# Editing a nanobody against a Nitrosopumilus thioredoxin family protein

A phenylalanine in a loop was the most distinctive residue of this site on the target, a thioredoxin family protein from an unclassified Nitrosopumilus. The starting nanobody (VHH) gathered both framework and CDR side chains around its ring.

Target sequence: MKIQLITSEGCVGCEKIEKMLDEFRIDYELVDVAKNPRILEKFPVFMAPALIKNDEIVFTGVPKREEFLKKLGIDSNLK

Starting nanobody: QVQLVESGGGLVQAGGSLRLSCAASGITVSTADSGWYRQAPGKERELVAGIGSRDGKTNYADSVKGRFTISRDNAKNTVYLQMNSLKPEDTAVYYCAALDLEGPISLYWGQGTQVTVSS

Predicted starting complex, target first:
């Protein structure tokens, strides 16, 4: 499972997504738009945060916990 | 069928203003992320401005901050880009785009509208 999080400087919503990814022990790559503007050629989003799973955009903004789990295919009842 | 129809482009002198409109059908702009990309000859397409569905937050490229304003009229299902203090470097084809966040995420583009800023 390949996870990329599109971020920007001072993105409070990005920090919230990072904390949720860490809580569920999901490995991910941070992609800062200022350093890597070409990411928007492949994934034309309009703002951070945006989460890319296996080269597909699965959400933008800060979803609620239940939507986050659903979009990432995580069953919180397993452990 | 989703359609995004841009209008408001044209030729304008440096320092002038234009207002771009993007009328959407088949998609609801209040529940989509949407905005504007532009592409000048010989350059890569770049994000100009965006407006988010979840919180209505706006985002601007550094080169347009303070001069351009994105807004949304949910009743008309239309996204606007007010462009003030135009410069020759703003010359480009401007594309409205929308990211449908319902179900499988889908990206839609308008056909583009030319903005030409003369010195």
């Amino acid at each position: 499972m390949k996870i990329q999080l599109i971020t920007s400087e001072g993105c409070v919503g990005c920090e919230k997504i990072e904390k949720m990814l860490d809580e569920f022990r999901i490995d991910y790559e941070l992609v800062d738009v200022a350093k890597n503007p070409r990411i928007l050629e492949k994934f034309p989003v309009f703002m951070a945060p945006a989460l890319i799973k296996n080269d597909e955009i699965v959400f933008t903004g800060v979803p609620k916990r239940e939507e986050f789990l659903k979009k990432l295919g995580i069953d919180s009842n397993l452990k | 069928q989703v359609q995004l129809v841009e209008s408001g482009g044209g030729l304008v002198q440096a320092g002038g203003s234009l207002r771009l409109s993007c009328a959407a059908s088949g998609i609801t702009v209040s529940t989509a992320d949407s905005g504007w990309y532009r592409q000048a000859p010989g350059k890569e397409r770049e994000l100009v401005a965006g407006i988010g569905s979840r919180d209505g937050k706006t985002n601007y490229a550094d080169s347009v901050k303070g001069r351009f304003t994105i807004s949304r009229d949910n009743a008309k299902n239309t996204v606007y880009l007010q462009m003030n203090s135009l410069k020759p470097e703003d010359t480009a084809v401007y594309y409205c785009a929308a990211l449908d966040l319902e179900g499988p995420i889908s990206l839609y583009w308008g056909q583009g509208t030319q903005v030409t800023v003369s010195s």

That residue was target Phe46, and binder Asp33, Tyr37, Leu47, Ala97 and Leu99 lay against it. Numbering runs sequentially along each chain, without an antibody scheme. All structures and outcomes here were computed, and none was measured in an experiment. Each variant was made from the working design, meaning the best one up to that point.

## G52R and I105W

This variant scored about level with the starting design and was not kept. In CDR2, Gly52 had only grazed target Met47, whereas arginine lay against Met47 and Gly61 and hydrogen-bonded to the Ala48 backbone. In CDR3, tryptophan kept Ile105's contact with target Ile57 but traded Val58 for Glu56. Binder Lys57 and Leu101 also gained packing, yet the added contact brought no net benefit.

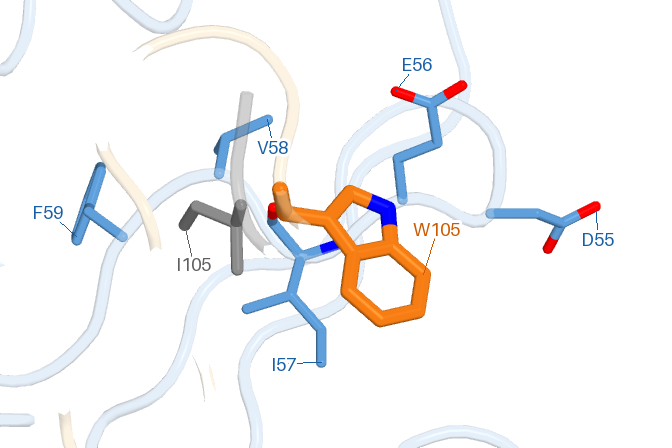
I105W beside target Glu56, Ile57 and Val58, with the old side chain gray, the new one orange and the target's residues blue. In every panel, a dashed line is a polar contact in that particular model; the text follows the consensus of the predictions, so the two can differ.

## G35N and R54K

The pair came out far behind in the prediction, with no reliable pose. Gly35 in CDR1 had sat just within reach of target Phe46. Arg54 in CDR2 had hydrogen-bonded to the target's Thr60 backbone, rested on Gly61 and Pro63, and formed a salt bridge with Glu67. Lysine keeps the charge without the flat guanidinium group, but either edit could have caused the loss.

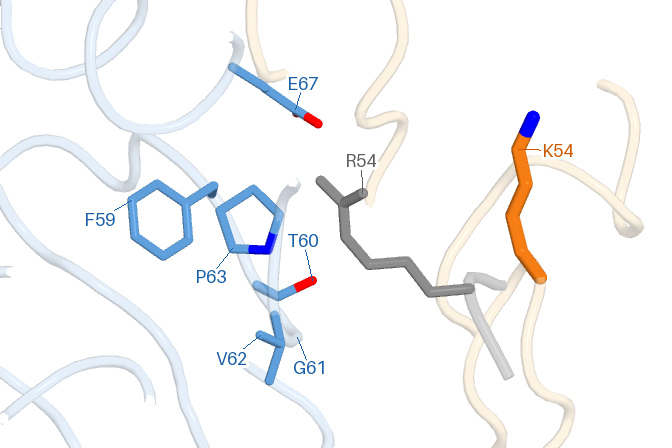
R54K laid onto the earlier design's pose, near target Thr60, Pro63 and Glu67.

## R54Y and N59W

These CDR2 edits underperformed heavily in silico. Tyrosine could not preserve Arg54's salt bridge, and tryptophan replaced the small amide that had hydrogen-bonded to the target's Phe46 backbone. The complex could not be modelled with confidence, so both explanations remained inferences.

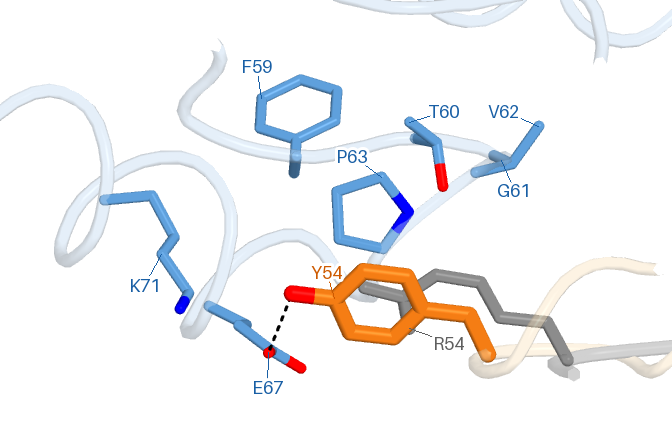
R54Y with target Thr60, Pro63, Glu67 and Lys71.

## G35I

On its own, G35I scored far below the working design and left the binding mode uncertain. Glycine's faint contact with target Phe46 might have suggested a cavity to fill, but the ring may have needed that space.

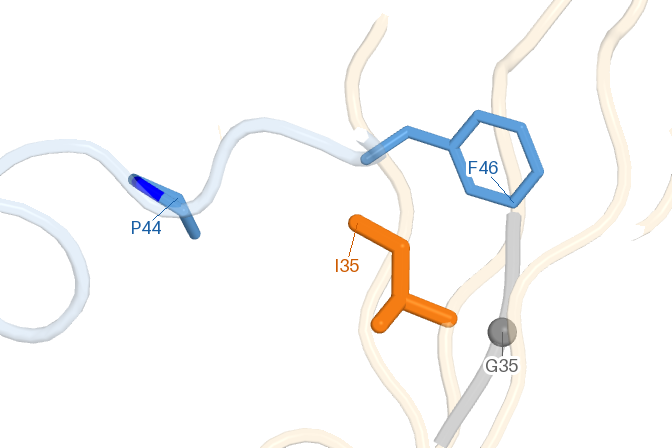
G35I next to target Pro44 and Phe46.

## G52S and N59Y

This variant came out behind in the prediction. Both new side chains touched target Met47, as did binder Asp33, but Asn59's hydrogen bond to the target's Phe46 backbone disappeared. Extra packing on methionine may have been a poor exchange for that bond, although the edits were not separated.

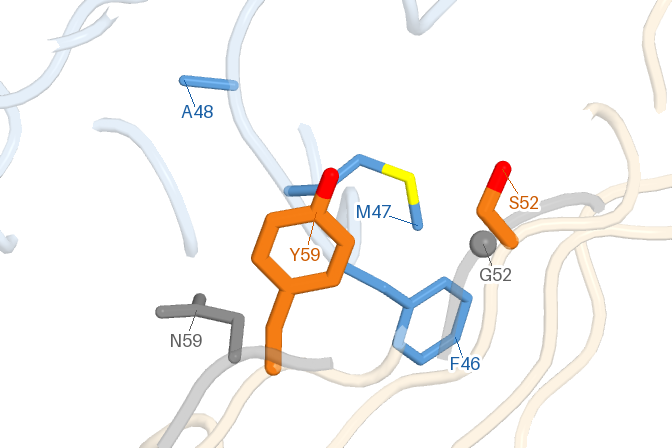
N59Y and G52S around target Phe46, Met47 and Ala48.

## D33S

Serine at this CDR1 position fell far behind the working design, and no dependable complex emerged. Asp33 had both leaned on target Phe46 and hydrogen-bonded to Thr60. Serine can form hydrogen bonds too, but it is shorter and neutral, and probably could not do both jobs.

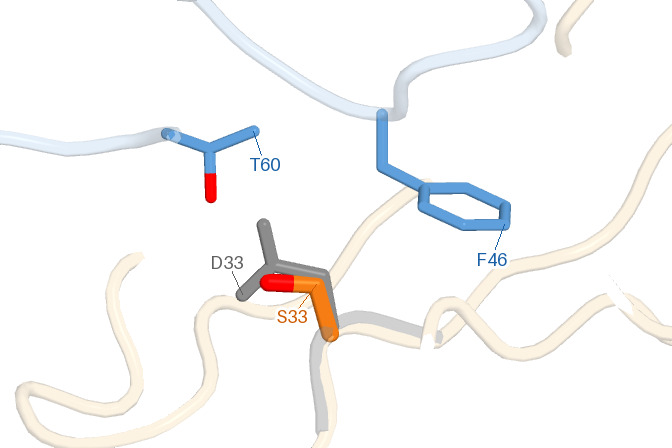
D33S placed on the earlier design's pose, with target Phe46 and Thr60.

## G35S

G35S underperformed by a wide margin in silico. The nanobody could not be placed confidently, so a small polar side chain had fared like the greasy isoleucine. That suggested a need for glycine itself near target Phe46, either for clearance or for its backbone freedom.

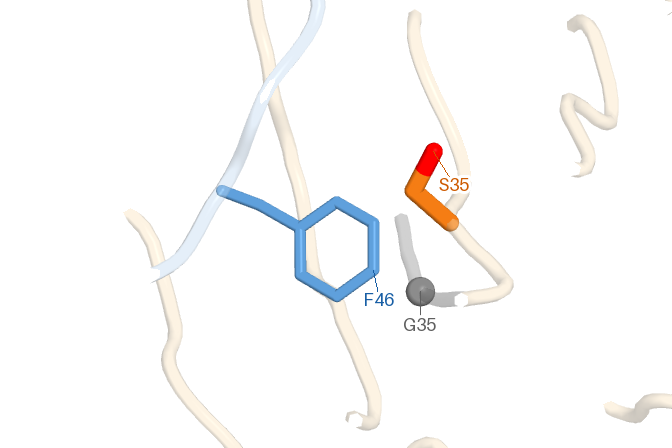
G35S beside target Phe46.

## D33I and S34R

Together these scored far below the working design and gave no trustworthy pose. Isoleucine could not supply Asp33's hydrogen bond to target Thr60, while arginine added bulk and charge where Ser34 had only brushed target Phe46. Either change might have disturbed CDR1.

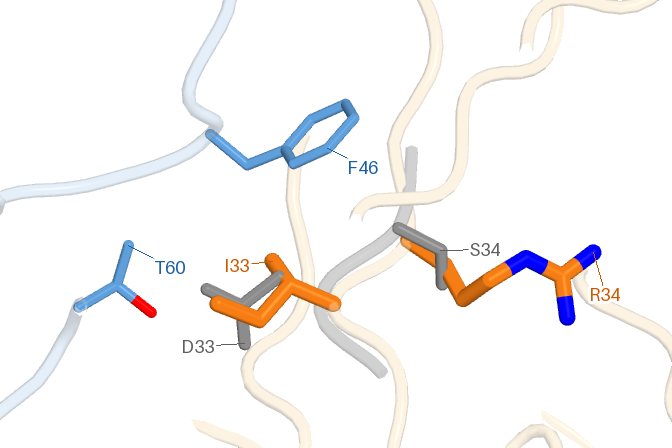
D33I and S34R overlaid on the earlier design's pose, near target Phe46 and Thr60.

## G52L

The leucine variant underperformed in silico. It turned a glancing contact with target Met47 into real packing, binder Lys57 joined it there, and binder Glu44 settled against target Arg38. These gains did not explain the decline.

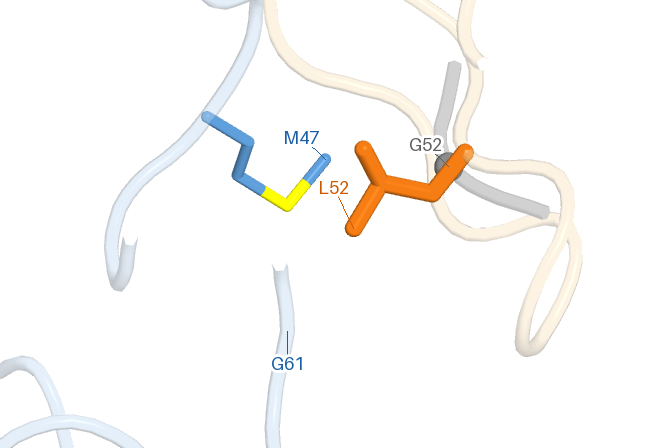
G52L with target Met47 and Gly61.

## D33Y

D33Y came out far behind in the prediction. An aromatic partner for target Phe46 sounds attractive, but no convincing pose resulted. The large ring probably could not fit where aspartate had linked target Phe46 and Thr60.

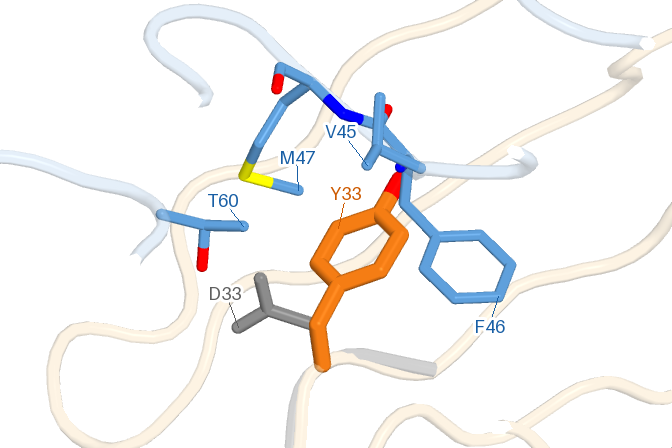
D33Y set onto the earlier design's pose, among target Val45, Phe46, Met47 and Thr60.

## D33V and A97Y

The prediction put this pair far behind, without a settled binding mode. Valine removed the group that had bonded to target Thr60, and tyrosine replaced a CDR3 methyl group lying against target Phe46. A lost bond and crowding were both plausible causes.

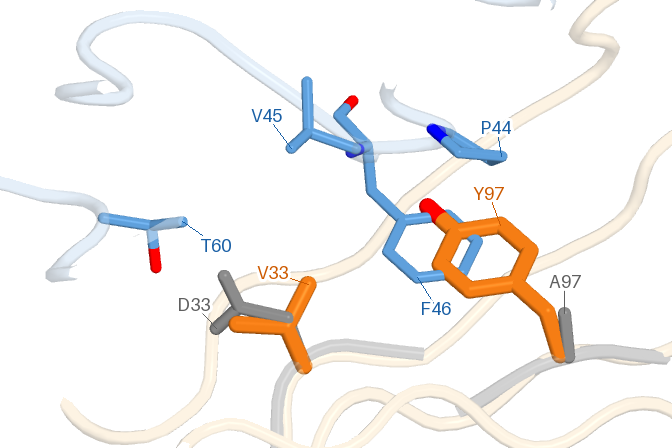
D33V and A97Y on the earlier design's pose, with target Pro44, Phe46 and Thr60.

## S34R and L101F

This combination scored below the working design. Arg34, like serine, hardly reached target Phe46. In CDR3, Leu101 had skimmed target Thr60 and Lys71; phenylalanine packed against Phe59 and Thr60, but binder Ile105 lost its contact with target Ile57. Because a pose survived with S34R here, D33I looked the likelier cause of the earlier pair's large drop.

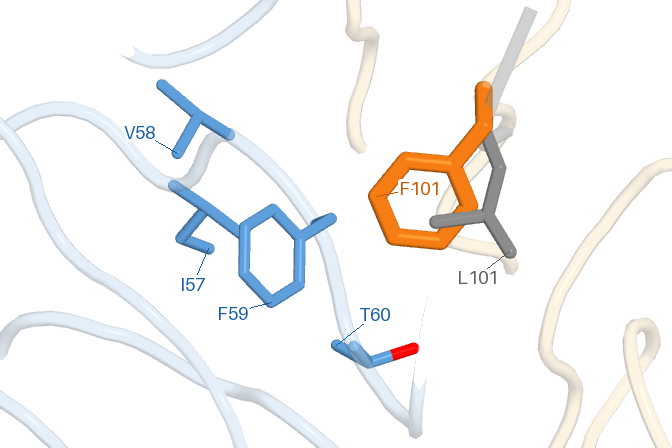
L101F along target Ile57, Val58, Phe59 and Thr60.

## G52R and L107E

This variant outperformed the starting design in silico and became the working design. Arg52 reached across target Met47 and Gly61, where glycine had offered little, and Glu107 in CDR3 kept leucine's contact with target Pro44. In the framework, Arg45 gained a hydrogen bond to the target's Glu41 backbone, and Glu44 packed against target Arg38. Binder Lys57 met target Met47, while binder Arg54 lost its packing on target Gly61.

G52R had only tied when paired with I105W. Either that tryptophan had masked a benefit or Glu107 contributed here, so the credit belonged to the pair.

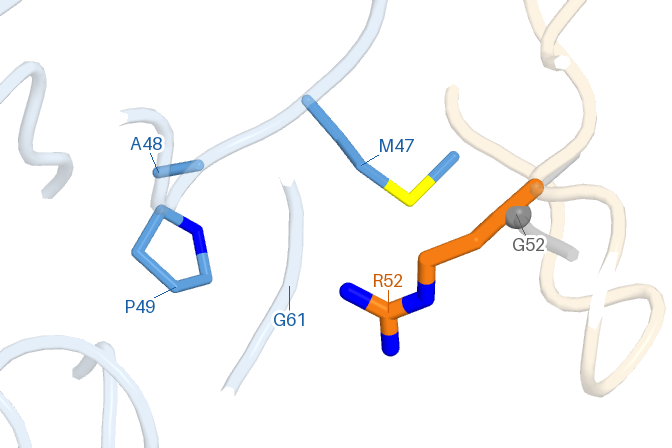
G52R beside target Met47, Ala48, Pro49 and Gly61.

## D33N and K57F

Against the new working design, these edits scored far lower, and the pose became unreliable. Asparagine kept roughly the shape of Asp33 but lost its charge, possibly weakening the bond to target Thr60. Phenylalanine also replaced the flexible CDR2 lysine lying on target Met47, so the result did not prove a need for charge at position 33.

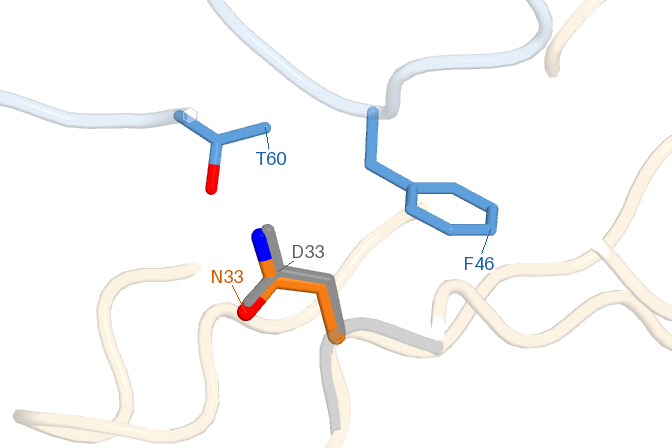
D33N superimposed on the earlier design's pose, with target Phe46 and Thr60.

## N59Y and E107L

This variant landed far behind in the prediction and yielded no credible complex. Asn59 had bonded to the target's Phe46 backbone and touched Met47, while Glu107 had rested on target Pro44. Leucine at 107 had already been compatible with Arg52, which cast more suspicion on tyrosine. It may have had less room with Arg52 present than with Ser52, though the reversion could also have mattered.

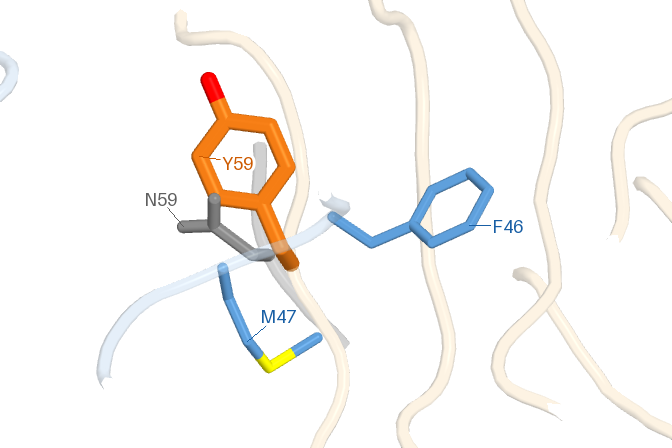
N59Y near target Phe46 and Met47.

## L101M

L101M came out ahead in the prediction and was kept. Leucine had scarcely reached target Thr60, whereas methionine packed against it. An unbranched, flexible chain plausibly fitted this strand better than leucine or the rigid phenylalanine tried alongside S34R, and binder Ile105 stayed on target Ile57.

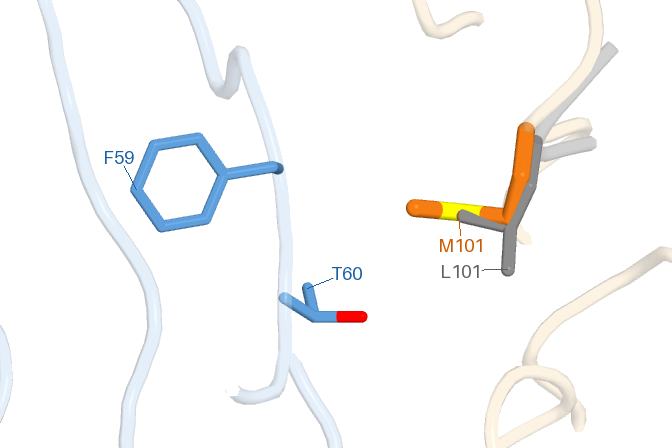
L101M beside target Phe59 and Thr60.

## The design with G52R, L101M and L107E

The best design overall carried these edits and scored above the start, with a confidently modelled interface.

Final nanobody: QVQLVESGGGLVQAGGSLRLSCAASGITVSTADSGWYRQAPGKERELVAGIRSRDGKTNYADSVKGRFTISRDNAKNTVYLQMNSLKPEDTAVYYCAALDMEGPISEYWGQGTQVTVSS

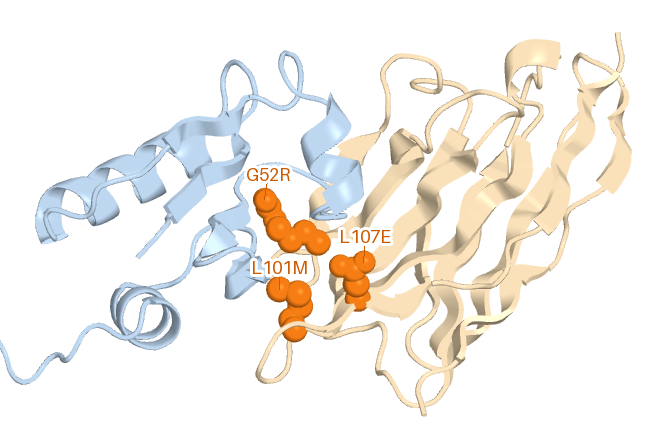
The whole final complex, with the target pale blue, the binder pale orange and the side chains from G52R, L101M and L107E as orange spheres.

## What this target wants from a binder

The predictions favored preserving the pocket around target Phe46, with binder Tyr37, Leu47, Ala97 and Leu99 as a hydrophobic lining and glycine at 35. They also favored the original polar anchors: Asp33 to target Thr60, Asn59 to the target's Phe46 backbone, and Arg54 to the target's Thr60 backbone and Glu67. Every variant replacing one of these fell behind, although positions 54 and 59 were changed only alongside other edits.

The predicted gains lay around that core. Arginine at 52, over target Met47, did well together with glutamate at 107, which shared target Pro44 with binder Trp109. Along the target strand from Ile57 to Thr60, the predictions favored methionine at 101, with isoleucine sufficient at 105.

The changes to avoid were a side chain at 35, a substitute for Asp33 and leucine at 52. No variant that introduced an aromatic ring came out ahead, and extra contacts alone were a poor guide to predicted binding.